# Antibody variants against a Chroococcales nucleotidyl transferase domain protein

The target is a polymerase nucleotidyl transferase domain-containing protein from Chroococcales.

Target sequence: MKNLEEIKAILGQVKSLVKEKYHVSELGIFGDYVKGEVQENSQVNILIDYTEPPSLLDLVDLEYYLSDLLKVKADVISKNGLKGKRRERILSEIIYV

Starting antibody Fv, with heavy chain (HC) and light chain (LC) each numbered sequentially: VH: QVQLQESGPGLVKPSETLSLTCTVSGFSVYSGFWHWVRQAPGKGLEWLGVIAYDGLKEYNTPFTSRLTISVDTSKNQFSLKLSSVTAADTAVYYCARQEWRYLDHWGQGTLVTVSS VL: EIVLTQSPDFQSVTPKEKVTITCRASQSVGSYLHWYQQKPDQSPKLLIKHASESASGIPSRFSGSGSGTDFTLTINSLEAEDAATYYCQQSRQSPLTFGQGTKLEIK

Modelled complex:
């Protein structure tokens, strides 16, 4: 089971590719891996922002790519989809890559 | 295990708005890609659209002016509204969850009849 | 949009026979072609994903093949419970589209 530092390192290695191919402007990690609450079935929660809105098939492809790369289910959400207190909470714990 | 269940009125008058809700259990609606598909009586399957939690949506072209798909995270539901309905909108409506690139879980379907 | 054309539209078949259903895409979909079974008054059920991978719990008599534009669903040794309508569906690009369906009836 990977830890936060391993996940950061892997995402850092592909950051430029992800930004260029998927028009991603920001890439961050939040949730269980950041809070030190990782369980056997924990997913890697990834927040993105983008320079151009991706299609939903692009988002599916990005999730699949990152999940395969990390060997753990990656859950990708966009910053624009976050509202209210949930947005504040996630942004307060985010670790950018 | 993911379960999806459609609910809403089975009869809608022409020119009014068709409104359906899909209740999701066993999985969070926050995460994933949520579809509506319909099937007119005796006809094939027609994709209506998809929503991701992050607010991204895609609608099939004929429906872009009439269709709204939305998510209610507090109730773990997503919804469909189709305005200005006609008899051609009579169909069984299915909600479905996307895994990777295929629809792996479907609701049971609900028949909506558009009639005076 | 990508049009999927299935053949045949309808087939009456005898139990234990081999059945093949084809799906042709108007442009390449790679391996992003999936097959669904829909029994009367039921929702669609995923059978084959990504052209040739069986979905969980699907009997081994169902198999898929093909890539690009030409795809085949095969049922080896048909059983009475396989009476249903079968749909192919592409997810190469939006909008997602389905074939018109192939109805199998048992003699």
């Amino acid at each position: 089971m990977k830890n936060l530092e391993e996940i950061k390192a892997i995402l850092g290695q592909v950051k430029s590719l992800v930004k260029e191919k998927y028009h991603v402007s920001e890439l961050g990690i939040f949730g269980d891996y950041v809070k030190g609450e990782v369980q056997e079935n924990s997913q890697v929660n990834i927040l993105i922002d983008y320079t151009e809105p991706p299609s939903l098939l692009d988002l599916v492809d990005l999730e699949y790519y990152l999940s395969d790369l990390l060997k753990v289910k990656a859950d990708v959400i966009s910053k624009n989809g976050l509202k209210g207190k949930r947005r504040e909470r996630i942004l307060s714990e985010i670790i950018y890559v | 295990q993911v379960q999806l269940q459609e609910s809403g009125p089975g009869l809608v008058k022409p020119s009014e708005t068709l409104s359906l809700t899909c209740t999701v259990s066993g999985f969070s609606v926050y995460s994933g890609f949520w579809h509506w598909v319909r099937q007119a009586p005796g006809k094939g399957l027609e994709w209506l659209g998809v929503i991701a939690y992050d607010g991204l949506k895609e609608y099939n072209t004929p429906f872009t002016s009439r269709l709204t798909i939305s998510v209610d995270t507090s109730k773990n539901q997503f919804s469909l509204k189709l305005s200005s309905v006609t008899a051609a909108d009579t169909a069984v409506y299915y909600c479905a969850r996307q895994e990777w690139r295929y629809l792996d879980h479907w609701g049971q379907g609900t028949l909506v009849t558009v009639s005076s | 949009e990508i049009v999927l054309t299935q053949s045949p539209d309808f087939q009456s078949v005898t139990p234990k026979e081999k059945v093949t259903i084809t799906c042709r895409a108007s442009q390449s979909v790679g391996s992003y072609l999936h097959w669904y079974q829909q029994k009367p008054d039921q929702s669609p059920k995923l059978l084959i994903k990504h052209a040739s991978e069986s979905a969980s719990g699907i009997p081994s008599r169902f198999s898929g093949s093909g890539s690009g534009t030409d795809f085949t669903l095969t049922i080896n040794s048909l059983e009475a419970e396989d009476a249903a309508t079968y749909y192919c569906q592409q997810s190469r690009q939006s909008p997602l589209t389905f074939g018109q369906g192939t109805k199998l009836e048992i003699k």

All structures and binding outcomes here are computed predictions, and none has been checked by experiment.

Trial 1. The first edit is HC W to E at position 100, and computed binding goes down relative to the starting design, which serves as the baseline. HC W100 sits in CDR-H3, the third binding loop of the heavy chain, and rests its indole ring against target Y64. With glutamate there, the model cannot place the antibody reliably, so there are no new contacts to inspect. A plausible reading is that a negative charge, which is costly to remove from water, suits this aromatic surface poorly. The baseline keeps its tryptophan.

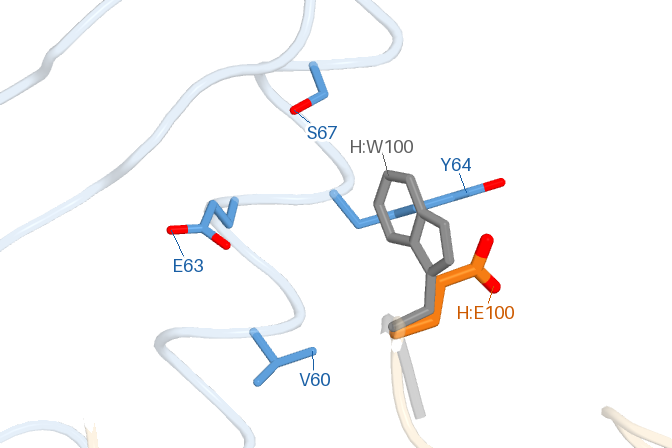
HC W to E at position 100 is shown with the old side chain in gray, the new one in orange, and target V60, E63, Y64 and S67 in blue. Here and below, any dashes link polar atoms that lie close in one sampled model; the description keeps to bonds found in a majority of the models.

Trial 2. Pairing HC V to T at position 50 with HC R to N at position 101 is expected to hurt. In the baseline, HC V50 in CDR-H2 touches target L56, and HC R101 in CDR-H3 forms a salt bridge with target D61. Threonine brings a hydroxyl to a greasy contact, while asparagine has neither the charge nor the reach of arginine. Either could be responsible, and the variant yields no trustworthy complex to tell them apart. Both edits are dropped.

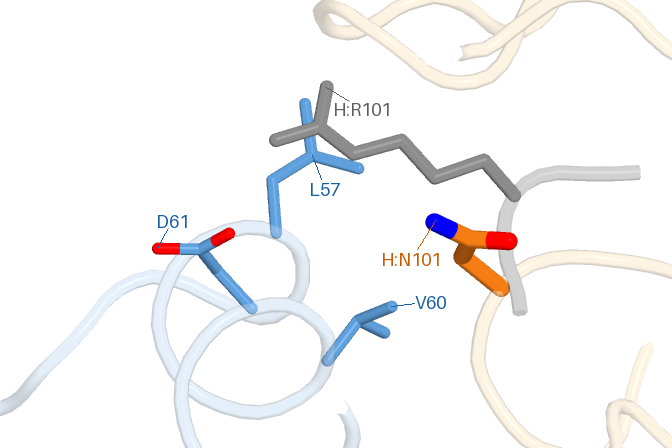
HC R to N at position 101 appears beside target L57, V60 and D61.

Trial 3. With LC S to F at position 94, computed binding goes up. The serine in CDR-L3 only grazes target L57, whereas phenylalanine lies against both target L56 and L57. Covering these leucines with a large nonpolar ring probably explains the gain. Elsewhere, HC Y53 comes up against target G81 but loses its hydrogen bond to target R86, HC L56 leaves target L59, and HC E58 loses its hydrogen bond to the backbone of target L56. A design can therefore improve while shedding hydrogen bonds. This variant becomes the baseline.

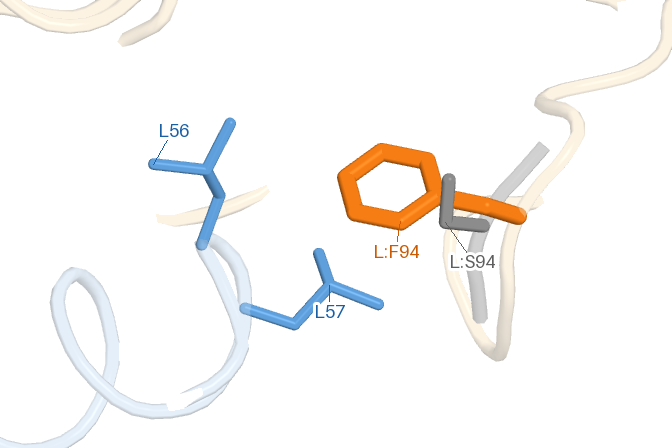
LC S to F at position 94 is drawn with target L56 and L57.

Trial 4. This trial combines HC F to I at position 33 with HC V to H at position 50, and it scores far below the baseline. HC F33 in CDR-H1 spans target L56, L59 and V60, a hydrophobic patch on a helix, and HC V50 also meets target L56. No dependable arrangement emerges for the variant. Branched isoleucine may fit the patch badly, or the larger, more polar histidine may crowd it, but their effects cannot be separated. Neither edit is kept.

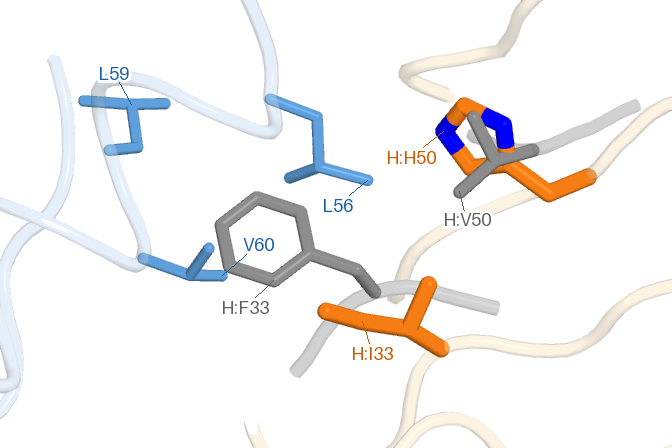
HC F to I at position 33 and V to H at position 50 are shown near target L56, L59 and V60.

Trial 5. Changing LC F to Y at position 94 leaves computed binding about level. Tyrosine covers target L56 and L57 just as phenylalanine does. The shared aromatic ring seems to be what matters, with the added hydroxyl bringing no clear benefit or penalty. The baseline retains LC F94.

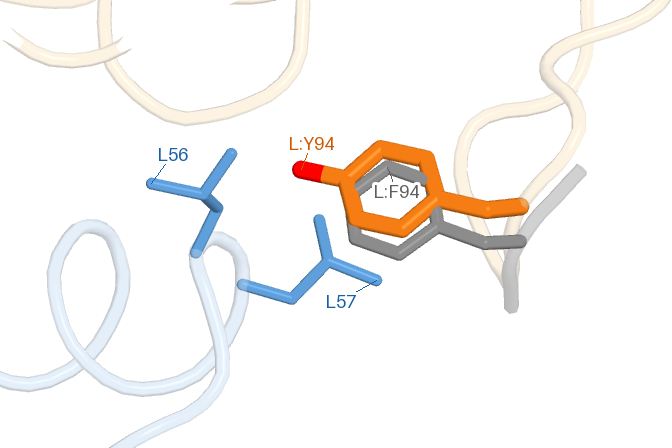
LC F to Y at position 94 appears with target L56 and L57.

Trial 6. The edits are HC W to R at position 100 and HC R to F at position 101, and by the model the result is less likely to bind. In the baseline, HC W100 meets target Y64, while HC R101 lies along target L57 and pairs with target D61. The variant still has an aromatic residue and a positive charge, but in reverse order, and its placement is uncertain. This suggests that each chemistry needs to face its own partner, since phenylalanine cannot take over a salt bridge. The baseline stands.

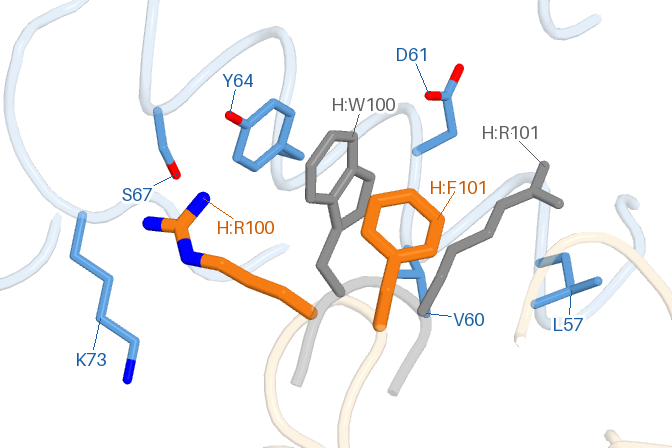
HC W to R at position 100 and R to F at position 101 are drawn among target L57, V60, D61, Y64, S67 and K73.

Trial 7. After HC W to P at position 100, computed binding goes down sharply. The broad ring that lay against target Y64 is gone, and the model settles on no convincing complex. Proline also restricts the backbone and lacks an amide hydrogen, so it may distort CDR-H3 and displace the neighboring HC R101. That would explain why it costs more than a simple lost contact might. The edit is discarded.

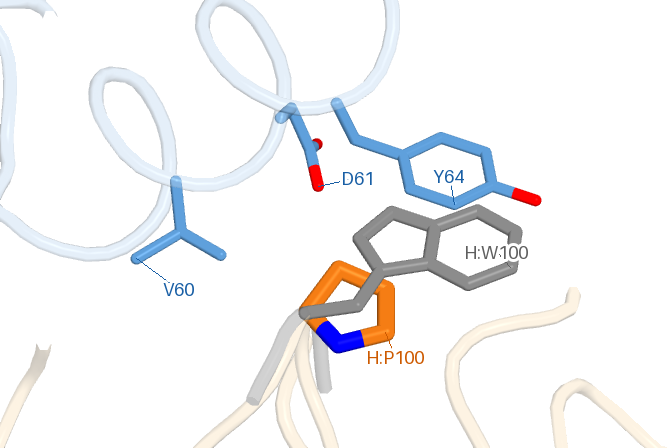
HC W to P at position 100 is shown beside target V60, D61 and Y64.

Trial 8. A variant with HC Y to S at position 53 and HC W to N at position 100 scores about even with the baseline. HC Y53 in CDR-H2 touches target I77 and G81 and hydrogen-bonds to the backbone of target S78, whereas serine finds no lasting partner. HC N100 still reaches target Y64, and HC E58 gains contact with target L56. Tryptophan is thus not indispensable at HC position 100, at least in this pairing. The contacts do not clearly explain why losing the tyrosine costs so little. Neither edit is carried forward.

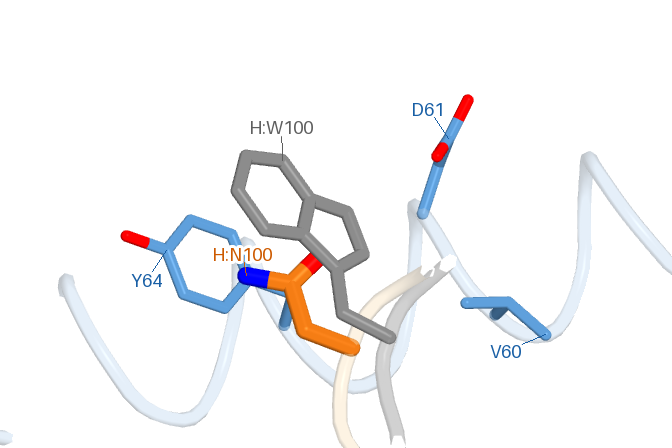
HC W to N at position 100 appears near target V60, D61 and Y64.

Trial 9. Together, HC W to M at position 100 and HC R to M at position 101 are expected to hurt a great deal. They replace the ring against target Y64 and the arginine that contacts target L57 and D61, leaving the model unsure where the antibody sits. Methionine is flexible and nonpolar, but it cannot pair with a carboxylate. Losing the salt bridge is a reasonable suspect, as in trials 2 and 6, although each of these variants carries a second edit. The baseline is unchanged.

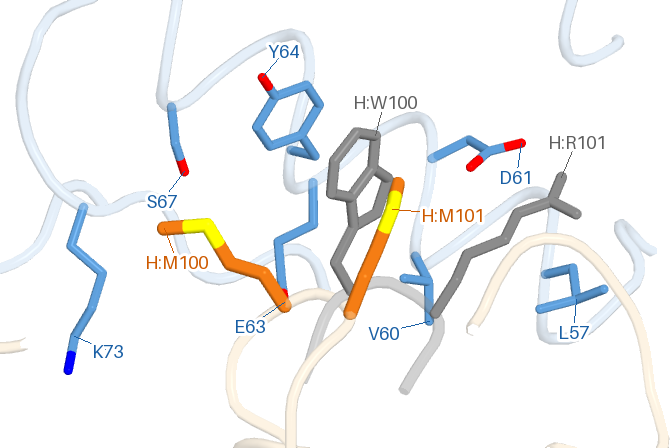
HC W to M at position 100 and R to M at position 101 are shown with target L57, V60, D61, Y64 and nearby residues.

Trial 10. Here HC Y to S at position 30 accompanies HC Y to H at position 53, and computed binding holds roughly steady. HC Y30 in CDR-H1 leans on target R86, while the short serine has no consistent contact. Histidine at HC position 53 stays against target I77 and hydrogen-bonds to target D75, giving up the tyrosine's contacts with target S78 and G81. The edits may each be neutral, or they may cancel. Both are set aside.

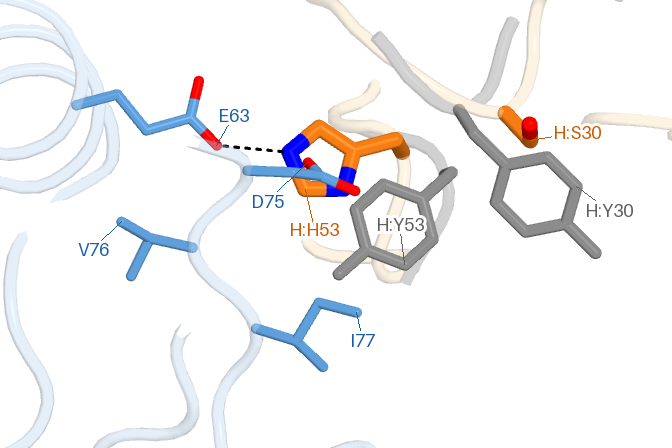
HC Y to H at position 53 and Y to S at position 30 are drawn with target E63, D75, V76 and I77, with the old binder laid onto the new pose.

Trial 11. By the model, HC L to F at position 56 with HC W to I at position 100 makes the antibody far less likely to bind. In the baseline, HC L56 in CDR-H2 touches the target's own L56, and HC W100 touches target Y64. The variant has no reliable bound structure. Phenylalanine may be too bulky for the leucine contact, or isoleucine, which branches close to the backbone, may suit CDR-H3 poorly. Keeping both positions hydrophobic is evidently not enough, and the edits are dropped.

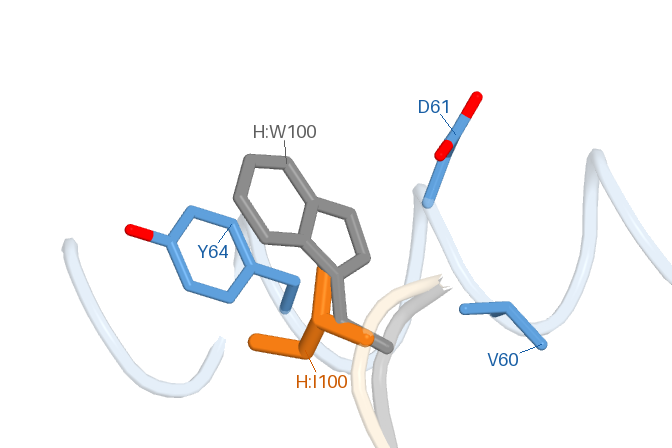
HC W to I at position 100 appears with target V60, D61 and Y64, with the variant laid onto the earlier design's pose.

Trial 12. Combining HC Y to H at position 53 with LC R to Y at position 92 scores above the baseline. The histidine preserves the contact with target I77 and the hydrogen bond to the backbone of target S78, though not the contact with target G81. LC position 92, in CDR-L3, only brushes target L57 with either residue. Meanwhile HC Y30 gains target I77 and L82, HC E58 gains target L56, and HC R101 slips off target L57. The smaller histidine may let HC Y30 settle closer, a benefit unavailable in trial 10, but neither edit is tested alone. Both enter the baseline.

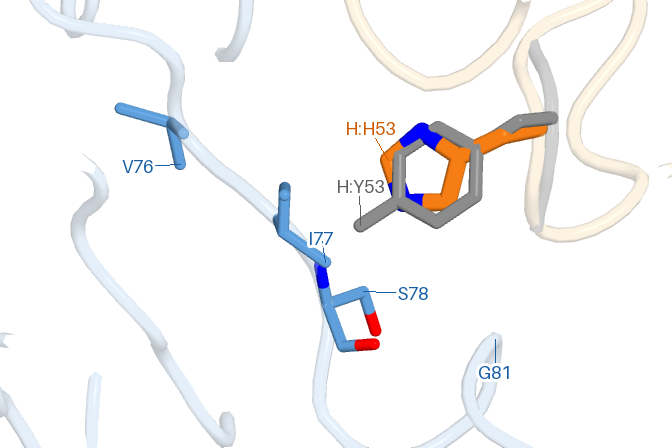
HC Y to H at position 53 is shown beside target V76, I77, S78 and G81.

Trial 13. With HC S to R at position 31 and LC Y to R at position 92, computed binding goes down. HC S31 in CDR-H1 hydrogen-bonds to D75 on a target strand. Arginine instead lies against that aspartate, forms a salt bridge with it and hydrogen-bonds to target N45. LC position 92 remains at the fringe of target L57, and HC R101 regains that leucine. These richer contacts do not explain the decline, which could reflect the cost of confining a long charged side chain, the loss of LC Y92, or both. Neither edit is kept.

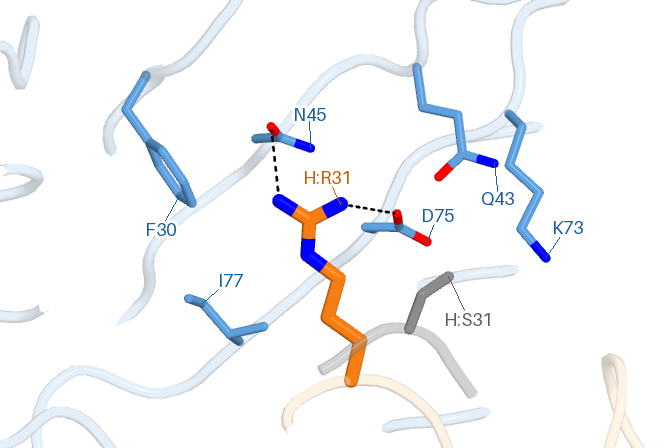
HC S to R at position 31 is drawn among target Q43, N45, K73, D75 and I77.

Trial 14. On its own, HC S to L at position 31 is expected to hurt. Leucine touches target D75 but cannot supply the serine's hydrogen bond, and a nonpolar group against a carboxylate is probably unfavorable. HC E99 and W100 also lose contact with target K73, and HC E58 with target L56, although HC V50 and R101 gain target L56 and L57 respectively. Read alongside trial 13, this suggests that a small hydrogen-bond donor suits the site. HC S31 stays.

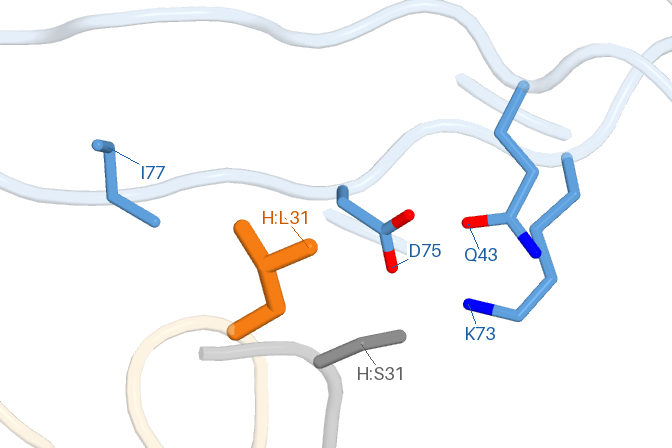
HC S to L at position 31 appears near target Q43, K73, D75 and I77.

Trial 15. The variant carrying HC Y to S at position 30 and HC W to Y at position 100 scores below the baseline. HC Y30 by now lies against target I77, L82 and R86, whereas serine merely skims R86. HC W100 reaches target Y64, S67 and K73, of which tyrosine keeps only Y64. HC L56 also loses target P54, and HC E99 loses its close contact with target K73. Both edits shrink the interface, so either may contribute. The same serine was tolerated in trial 10, perhaps because HC Y30 was doing less in that baseline. Both edits are rejected.

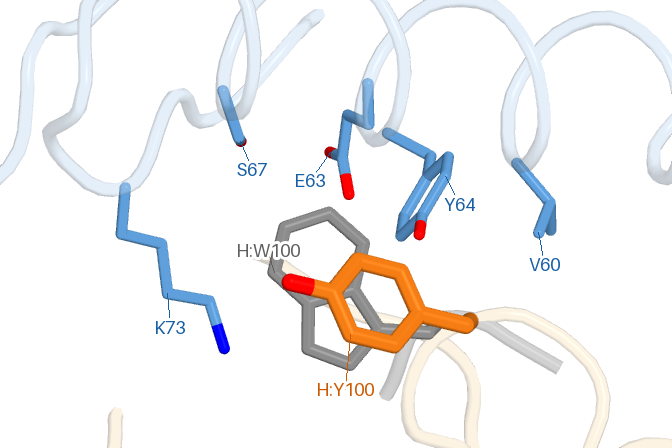
HC W to Y at position 100 is shown with target V60, E63, Y64, S67 and K73.

Trial 16. The edits are HC F to M at position 33 and HC Q to M at position 98, and computed binding goes up. HC M33 covers target L56, L59 and V60 as the phenylalanine did, and HC position 98 in CDR-H3 hardly reaches target V60 before or after. Around them, HC V50 gains target L56, HC R101 gains target L57, HC L56 shifts from target P54 to P53, and HC E58 leaves target L56. Flexible methionine may mold better to the helix, or HC M98 may support its loop, but the credit cannot be assigned. Both edits are carried forward.

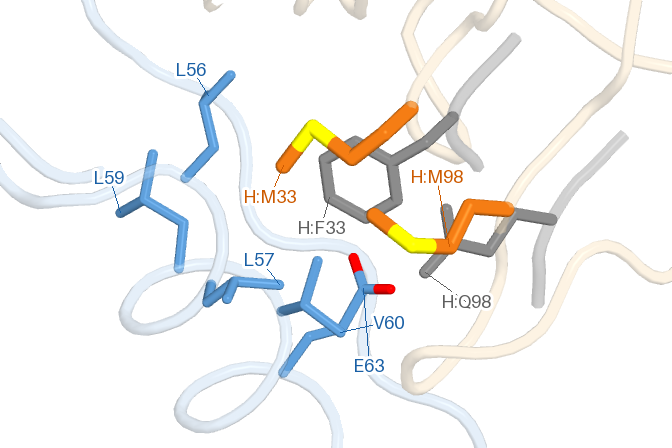
HC F to M at position 33 and Q to M at position 98 are drawn with target L56, L57, L59, V60 and E63.

The best design overall is that of trial 16, which differs from the start by HC M33, H53 and M98 and LC Y92 and F94. Its computed binding is far above that of the start, and its interface is predicted with moderate confidence.

Final sequence: VH: QVQLQESGPGLVKPSETLSLTCTVSGFSVYSGMWHWVRQAPGKGLEWLGVIAHDGLKEYNTPFTSRLTISVDTSKNQFSLKLSSVTAADTAVYYCARMEWRYLDHWGQGTLVTVSS VL: EIVLTQSPDFQSVTPKEKVTITCRASQSVGSYLHWYQQKPDQSPKLLIKHASESASGIPSRFSGSGSGTDFTLTINSLEAEDAATYYCQQSYQFPLTFGQGTKLEIK

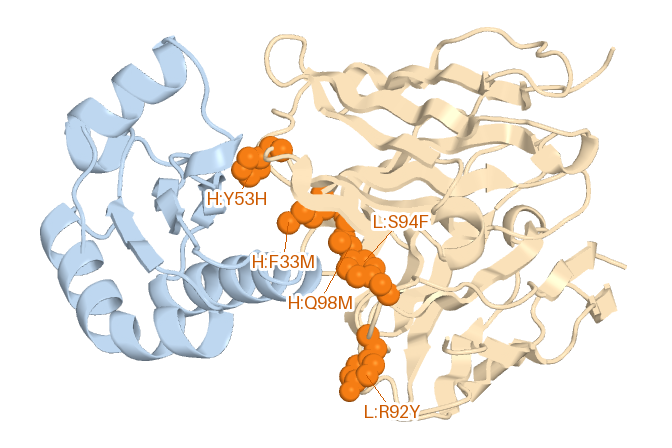
The whole final complex is shown with the target in pale blue, the binder in pale orange, and the side chains that differ from the start as orange spheres.

The predictions favor a binder that covers the target's helical patch of L56, L57, L59 and V60 with well-fitting nonpolar side chains. The clearest evidence is for an aromatic ring at LC position 94, either F or Y. HC M33, V50 and L56 complete that cover. Beside it, the favored designs pair HC R101 with target D61 and set HC W100 against target Y64, although asparagine is tolerated there in one combination. In the final model HC E99 forms a salt bridge with target K73, while HC R97 brings a possibly unfavorable like charge close to that lysine.

Along the target strand from D75 to S78, the predictions favor a small donor at HC position 31 for D75, and a ring such as HC H53 that meets I77 and hydrogen-bonds to the S78 backbone. HC D54 adds hydrogen bonds to target Y50 and S78, and the broad HC Y30 spans target I77, L82 and R86. HC M98 and LC Y92 belong to the best design, but their individual value is unresolved.

The predictions argue against glutamate or proline at HC position 100 and leucine at HC position 31. Less directly, because the evidence comes from paired edits, they discourage removing the charge of HC R101, putting polar residues at HC position 50, or placing arginine at HC position 31. They also caution against treating hydrophobic residues as interchangeable, since shape appears to matter along with chemistry.